# Refining a minibinder against an Azospirillum DUF1440 protein

The target was a DUF1440 domain-containing protein from Azospirillum.

Target sequence: MNHPVAGAIAGLAGTVAMTAAMRAMFRALPEKDRYPLPPRLITDRVVGPTGLMDALDEPERRDLTLALHYGYGAAAGALYPAVAQRVGGPAAVTGIGYGLAVWGASYLGWIPAMRILTPATRHPRARNSLMLAAHVVWGGVTGVTAAYLMSGKARADLAQM

Starting binder sequence: DDKDVIVLLLLLINTIVLITALDDNDKDDDGDEETREELFKQLSDNISAIVKILNSDDFTDFL

Co-folded model of the target and the binder:
Amino acid sequence: MNHPVAGAIAGLAGTVAMTAAMRAMFRALPEKDRYPLPPRLITDRVVGPTGLMDALDEPERRDLTLALHYGYGAAAGALYPAVAQRVGGPAAVTGIGYGLAVWGASYLGWIPAMRILTPATRHPRARNSLMLAAHVVWGGVTGVTAAYLMSGKARADLAQM
Amino acid sequence: DDKDVIVLLLLLINTIVLITALDDNDKDDDGDEETREELFKQLSDNISAIVKILNSDDFTDFL
């Protein structure tokens, strides 16, 4: 499988796992911190000025948020194999490190630089912990999935099923 | 956590295995069209099930 394609699929898989983790951790947030997570806030801030959001109902706004959330995960995943090849190391560890780097580049980098959200240093600690843990999950799943997709082990696994 | 999370994770694992099997079948000189059609059908069914869970209110109410 082509490495950027394998990375994109891995990033999508990571985003699925990340979304499930975010769901579970959101329920454990203190009530004061239990408002929409950054994927929705970013979507609202980026798309809101266009006026498009006025034409969308709430389910359509959630659909747009999910499309951008998975699109970002796929794009970051597509870049992962090139980074992993230069860094080396166990797939899960390299993946987790990449996930944390993506978090840092996003929530301490381009998101605050474009004035979409404040830097993560100003976010409530519980929400930062949630997002960091979510990116650890994303990175670990992306790393191991990308390694699997590029290894060609699928025939052996299916033969054993 | 509810049963939908467990189902989602199992569907995800099986989907990744199916994707690689489909890619391997397409690259194999001995790959056949019947196997390709069966893998694609299973893949499509798995993806549809994943999307249904992810679009449910339970998985979108924090957005």
């Amino acid at each position: 499988m082509n490495h950027p394609v394998a990375g994109a699929i891995a990033g999508l898989a990571g985003t699925v796992a990340m979304t499930a983790a975010m769901r579970a951790m959101f329920r454990a947030l203190p009530e004061k911190d239990r408002y929409p997570l950054p994927p929705r806030l970013i979507t609202d801030r980026v798309v809101g000025p266009t006026g498009l959001m006025d034409a969308l109902d709430e389910p359509e706004r959630r659909d747009l948020t999910l499309a951008l959330h998975y699109g970002y995960g796929a794009a970051a995943g597509a870049l992962y194999p090139a980074v992993a090849q230069r860094v080396g190391g166990p797939a899960a560890v390299t993946g987790i490190g990449y996930g944390l780097a993506v978090w840092g580049a996003s929530y301490l980098g381009w998101i605050p630089a474009m004035r979409i959200l404040t830097p993560a240093t100003r976010h409530p600690r519980a929400r930062n912990s949630l997002m960091l843990a979510a990116h650890v999950v994303w990175g670990g799943v992306t790393g191991v999935t990308a390694a699997y997709l590029m290894s060609g082990k699928a025939r052996a696994d299916l033969a054993q099923m | 956590d509810d049963k939908d999370v467990i189902v989602l994770l199992l569907l995800l694992i099986n989907t990744i295995v199916l994707i690689t099997a489909l890619d391997d079948n397409d690259k194999d000189d001995d790959g056949d069209e019947e196997t390709r059609e069966e893998l694609f059908k299973q893949l499509s069914d798995n993806i549809s099930a994943i999307v249904k869970i992810l679009n449910s209110d339970d998985f979108t109410d924090f957005l």

All structures were computed rather than measured, so every effect on binding should be read as a prediction.

## Mutant 1

Four changes in the binder's first helix, A21L, D23Y, D24E and N25S, were expected to reduce affinity sharply. Originally, A21 lay against target L158, D23 against target M1, and D24 against target R155, which N25 also grazed. The mutant could not be placed reliably on the target, leaving the responsible change unknown.

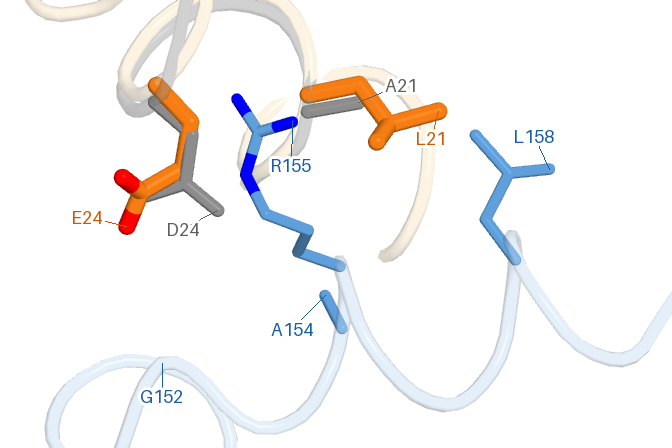
D24E and A21L near target R155 and L158, with old side chains gray, new ones orange and target residues blue. Only one of the repeated predictions is pictured each time, with dashes for its possible hydrogen bonds; the text goes by what most predictions agree on, which may be fewer bonds.

## Mutant 2

With L12F, I19A, K27R and D58E, the binder ranked far worse than the parent sequence, still the starting design. No dependable binding mode emerged. L12 had contacted target A13 and V16, I19 had covered target I9, and D58 had formed salt bridges with target R23 and R27. Resizing these side chains may have spoiled their fit.

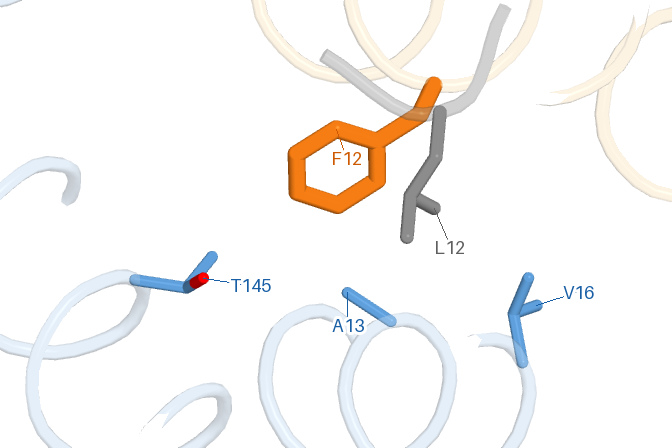
L12F beside target A13, V16 and T145.

## Mutant 3

Changing the two termini through D1W and L63I was expected to reduce affinity. W1 found no lasting partner. I63 still met target T65 and L66, but lost leucine's contact with target P39 and the backbone hydrogen bond to target R40. Binder F62 also lost its backbone bond to target L37, suggesting that the beta-branched isoleucine shifted the tail.

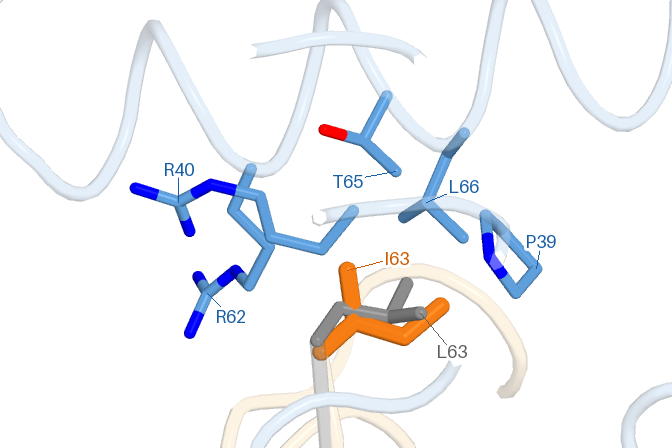
L63I among target P39, R40, R62, T65 and L66.

## Mutant 4

The combination of D2M, K27I and T60E ranked far worse. In the parent sequence, D2 paired with target R23 and the T60 backbone hydrogen-bonded to target R62. Methionine cannot form a salt bridge, which may have contributed, but the mutant's placement was too uncertain to tell.

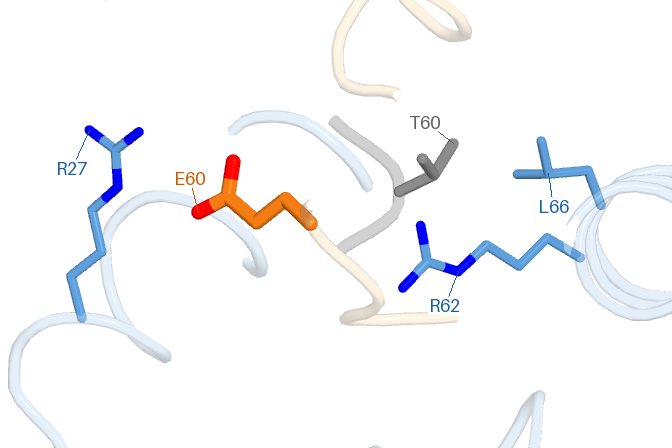
T60E laid onto the parent's pose, near target R27, R62 and L66.

## Mutant 5

A large reduction in affinity was expected from D2E and L54D. Binder L54, in the second helix, had rested against target V16 and Y70. The mutant gave no trustworthy complex, but since D2E preserved its charge, putting a carboxylate on this nonpolar patch seemed the likelier cause.

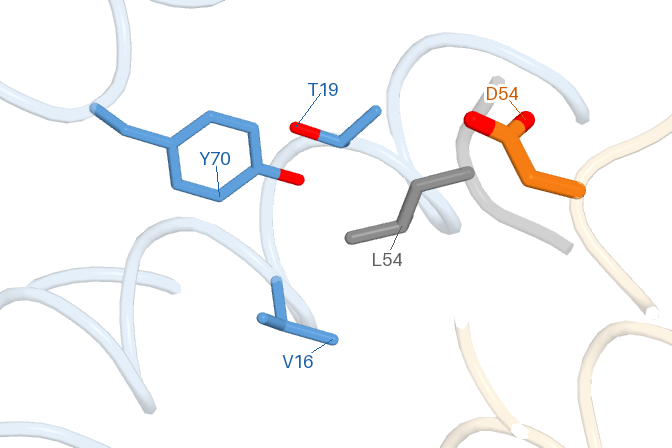
L54D overlaid on the parent's pose, with target V16, T19 and Y70.

## Mutant 6

V5K, L12V and F62Y together ranked far worse. They added a charge near target R23, shortened the leucine facing target A13 and V16, and put a hydroxyl on the ring seated among target M22, R23, F26 and L37. Without a reliable model of the complex, these possible costs could not be separated.

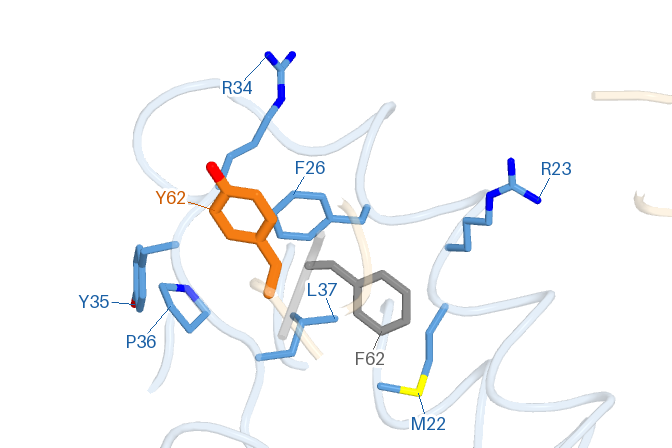
F62Y near target M22, R23, F26 and L37.

## Mutant 7

The mutant carrying L8W, D23Y, K27N and L54I was expected to have greatly reduced affinity. Binder L8 and L54 had both contacted target V16, one from each helix. A bulky indole and a differently branched side chain may have fitted poorly there, although the new arrangement remained unresolved.

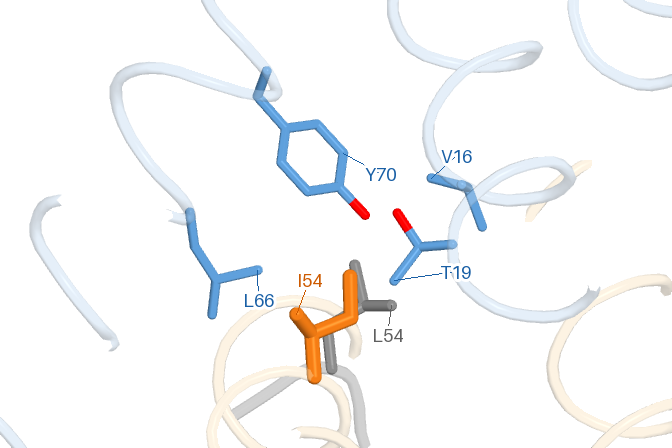
L54I beside target V16, T19, L66 and Y70.

## Mutant 8

Introducing two phenylalanines, L8F and T60F, made the binder rank far worse. The rings replaced a leucine against target V16 and a small polar residue whose backbone bonded to target R62. Crowding was plausible at either site, but no convincing bound structure was available to show it.

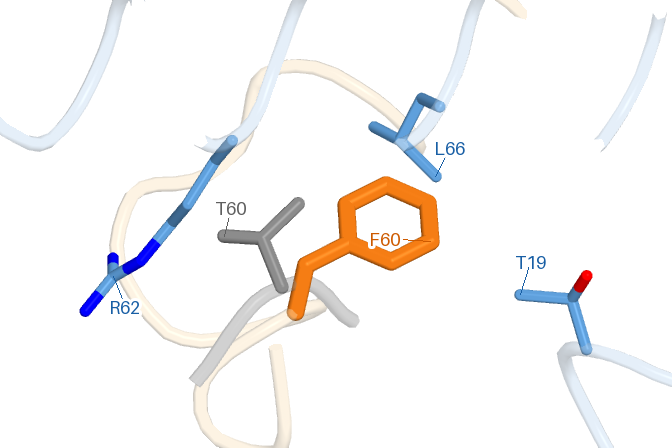
T60F near target T19, R62 and L66.

## Mutant 9

L12Y, D58N, D61Q and L63N were expected to reduce affinity substantially, and the binder's position became uncertain. The tail lost two negative charges, including the one paired with target R23 and R27. It also lost the leucine that had met target P39, T65 and L66, so both electrostatic attraction and hydrophobic burial probably suffered.

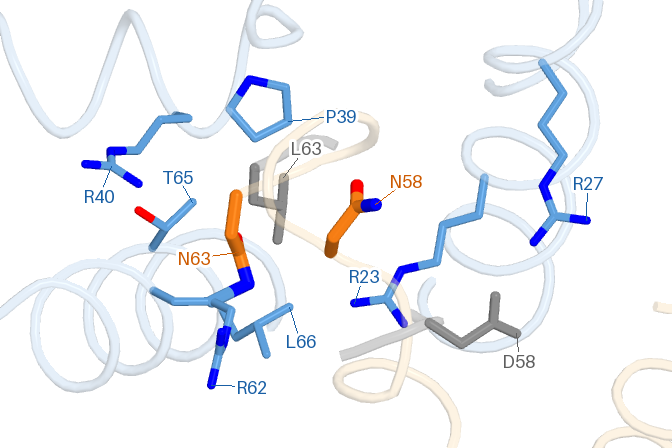
L63N and D58N with target R23, R27, P39, T65 and L66.

## Mutant 10

The pair T20A and D61E ranked far better and became the parent sequence. Alanine kept threonine's contacts with target Y148 and A154 while removing a hydroxyl. Whereas D61 had only brushed target R62, the longer E61 formed a salt bridge with target R27. That bridge offered a reasonable explanation, though neither change was tested alone.

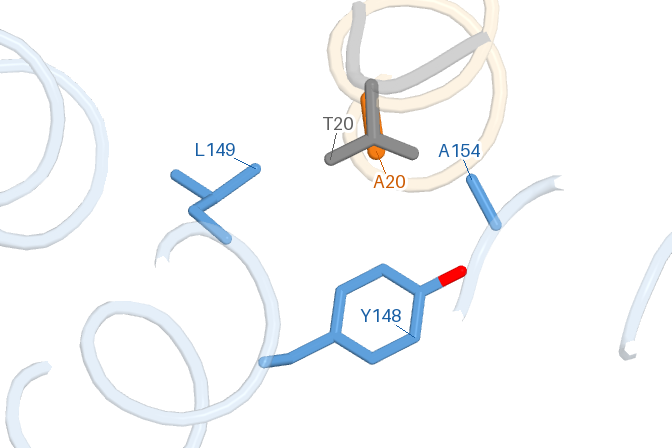
T20A beside target Y148, L149 and A154.

## Mutant 11

Against the new parent sequence, L8F with L54F ranked far worse. Both leucines had contacted target V16, and L54 also met target Y70. The mutant lacked a well-defined position, perhaps because two rigid rings could not fit where the leucines had.

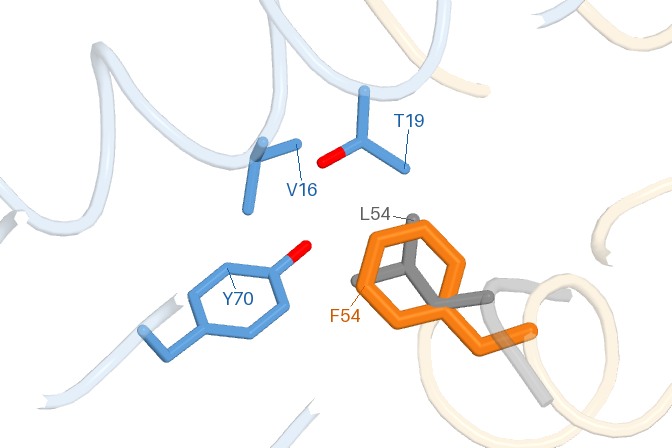
L54F near target V16, T19 and Y70.

## Mutant 12

Reduced affinity was expected for T60E and L63T. Binder position 60 exchanged a hydrogen bond to target R62 for contact with target F26. T63 left the pocket of target P39, T65 and L66 for target E58, losing the backbone bond to target R40. Despite new contacts elsewhere, the tail appeared displaced, possibly because threonine was too small and polar to anchor it.

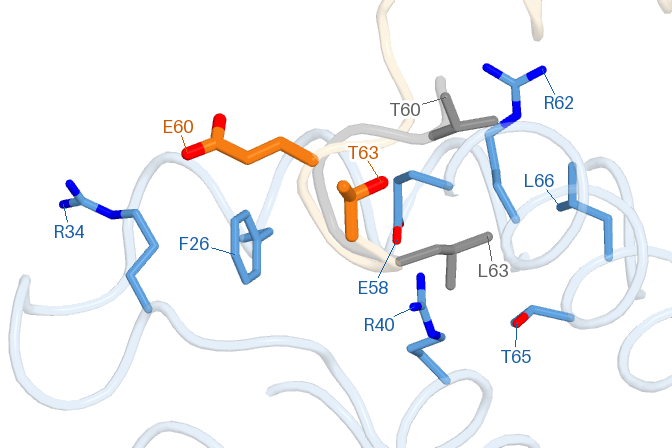
L63T and T60E with target F26, E58, R62, T65 and L66.

## Mutant 13

V5I, D24A and L63F were expected to enhance affinity, and all three were carried forward. F63 retained leucine's contacts and additionally reached target M22 and H69. I5 settled against target R23 and A24, where valine had made only glancing contact. This fuller packing probably outweighed the diminished contact between binder position 24 and target R155.

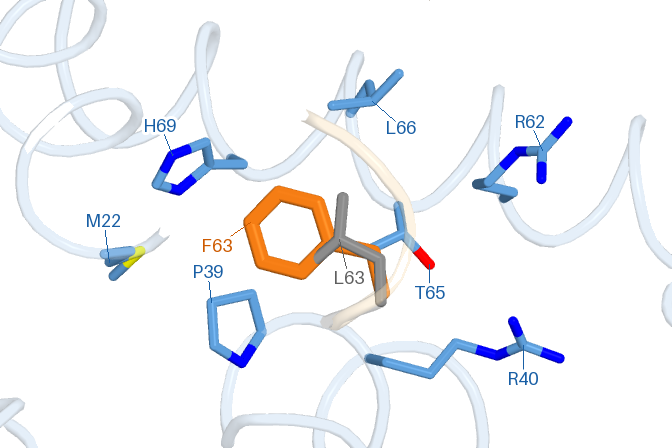
L63F among target M22, P39, T65, L66 and H69.

## Mutant 14

Predicted affinity was essentially unchanged by D2E, A20G and D58Q, so the parent sequence was kept. E2 preserved the salt bridge to target R23, while Q58 replaced bridges to target R23 and R27 with a hydrogen bond to the former. G20 lost contact with target Y148. These lost interactions appeared dispensable in this background.

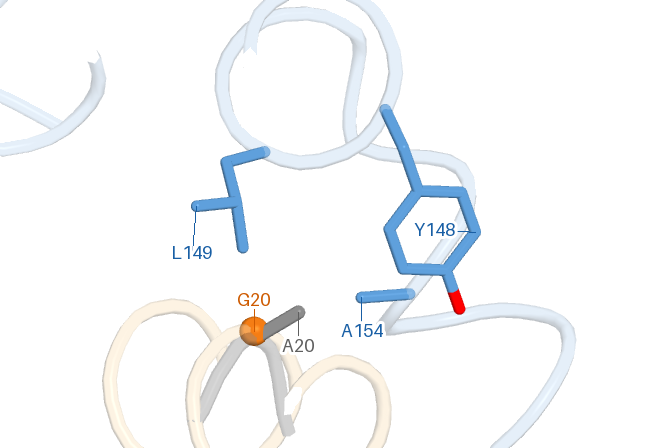
A20G beside target Y148, L149 and A154.

## Mutant 15

Shrinking two side chains with L12A and F62L produced a mutant that ranked worse. A12 no longer reached target A13 and scarcely met target V16. L62 kept most of phenylalanine's partners and the backbone bond to target L37, but lost target T19. Binder L54 also withdrew from target V16, so poorer hydrophobic coverage was a likely cause.

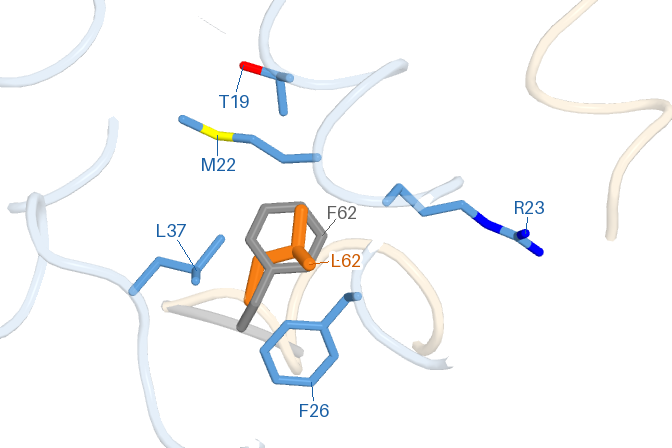
F62L among target T19, M22, R23, F26 and L37.

## Mutant 16

Together, I13A, I16V, V17R and E38R ranked better and entered the parent sequence. Binder V16 lost target A13 but kept target T145, Y148 and L149, while binder position 13 remained without a stable partner. The long R17 side chain lay against target Y148, which valine had only skimmed.

R38 hydrogen-bonded to the backbone of target M161, where glutamate had made no lasting contact, and binder A21 and L39 also closed on that residue. The gain may therefore have come from holding the target's C-terminus more firmly.

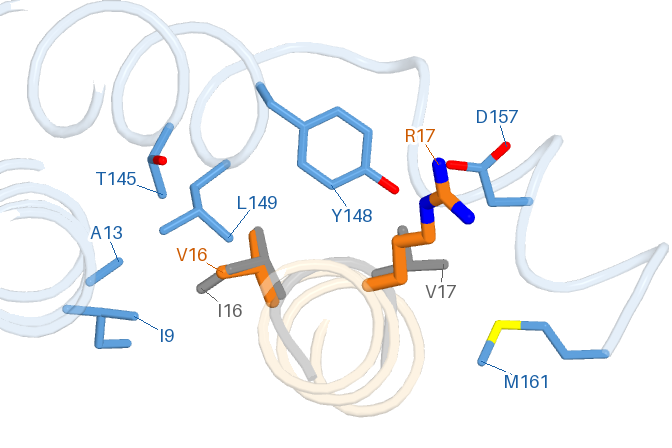
I16V and V17R near target A13, T145, Y148, L149 and M161.

## Mutant 17

F59Q and F62Y were expected to reduce affinity severely. Q59 gave up phenylalanine's contacts with target A20 and R23. Y62 kept its backbone bond to target L37 but lost target T19 and M22, and binder D1, D2 and I5 lost interactions with target R23. The two nonpolar rings may have helped organize the binder around that arginine.

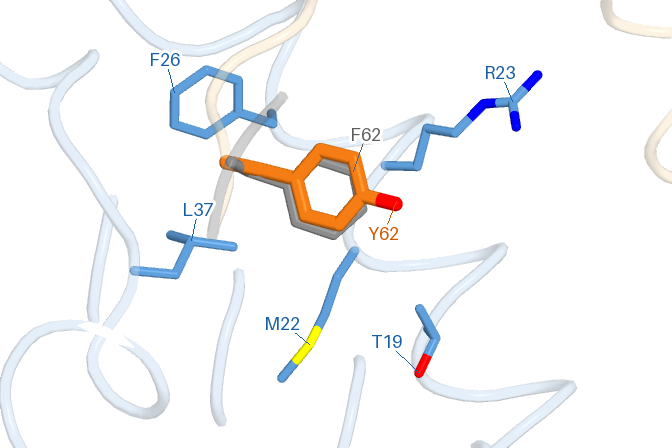
F62Y beside target T19, M22, R23, F26 and L37.

## Mutant 18

A mutant with D23N, D57E and F63Y ranked about level with the parent sequence and was not adopted. N23 still contacted target M1, and E57 gained a salt bridge to target R62. Y63 hydrogen-bonded to target T19 and H69 but lost target M22. The cost of desolvating polar groups, with lost packing by binder L54 and F59, may have offset the new bonds.

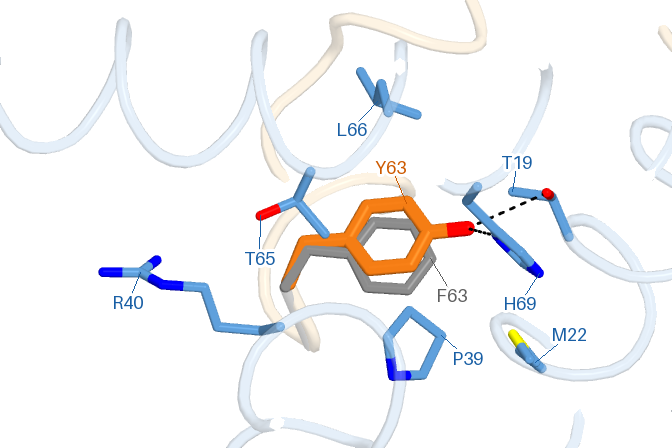
F63Y among target T19, M22, P39, L66 and H69.

## Mutant 19

The changes I5Y and K27L were expected to reduce affinity. L27 stayed peripheral, like the lysine before it. Y5 kept isoleucine's partners, reached target A20, and hydrogen-bonded to target R23 and the backbone of target A24. However, binder D1 and D2 lost their bonds to target R23, and binder L9 left target A17, suggesting that tyrosine displaced more useful interactions than it supplied.

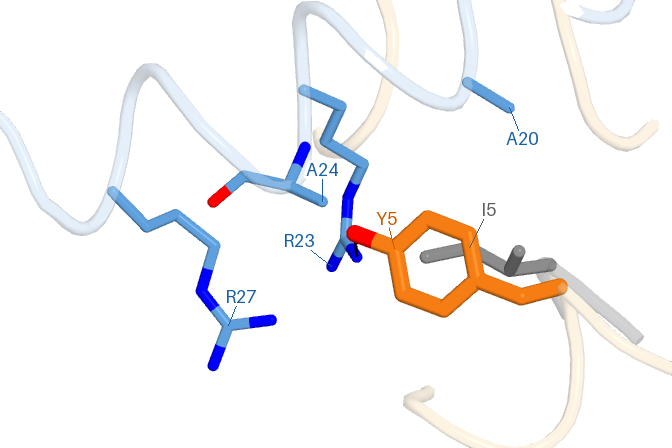
I5Y near target A20, R23, A24 and R27.

## What the target wants from a binder

Mutant 16 was the best design and ranked far better than the start. It carried V5I, I13A, I16V, V17R, T20A, D24A, E38R, D61E and L63F.

Final binder sequence: DDKDIIVLLLLLANTVRLIAALDANDKDDDGDEETRERLFKQLSDNISAIVKILNSDDFTEFF

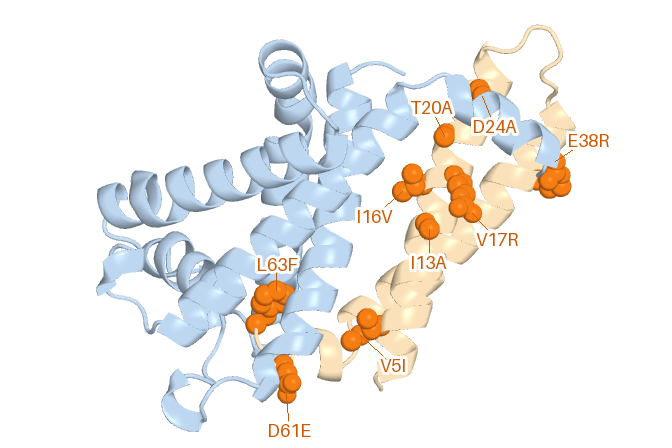
The final complex, with the target pale blue, the binder pale orange and side chains that differ from the start as orange spheres.

The predictions favored a tail anchored by phenylalanines: F59 against target A20 and R23, F62 among target M22, F26 and L37, and F63 beside target P39, L66 and H69. Backbone hydrogen bonds to target L37 and R40 accompanied this packing. Acidic binder residues at 2, 58 and 61 complemented target R23 and R27, although the charge at 58 appeared dispensable in a design containing E61.

On the helices, the predictions favored leucines at binder positions 8, 12 and 54 around target V16. They also favored compact nonpolar residues at binder positions 16 and 20 near target Y148, with arginines at 17 and 38 reaching target Y148 and M161, respectively.

The predictions argued against replacing those three leucines or binder T60, exchanging F62 for tyrosine or leucine, and putting polar, nonaromatic residues at 59 or 63. Added hydrogen bonds brought no expected benefit when established contacts were lost, as in mutants 18 and 19. Because every mutant combined several changes, each preference at a single position remained an inference.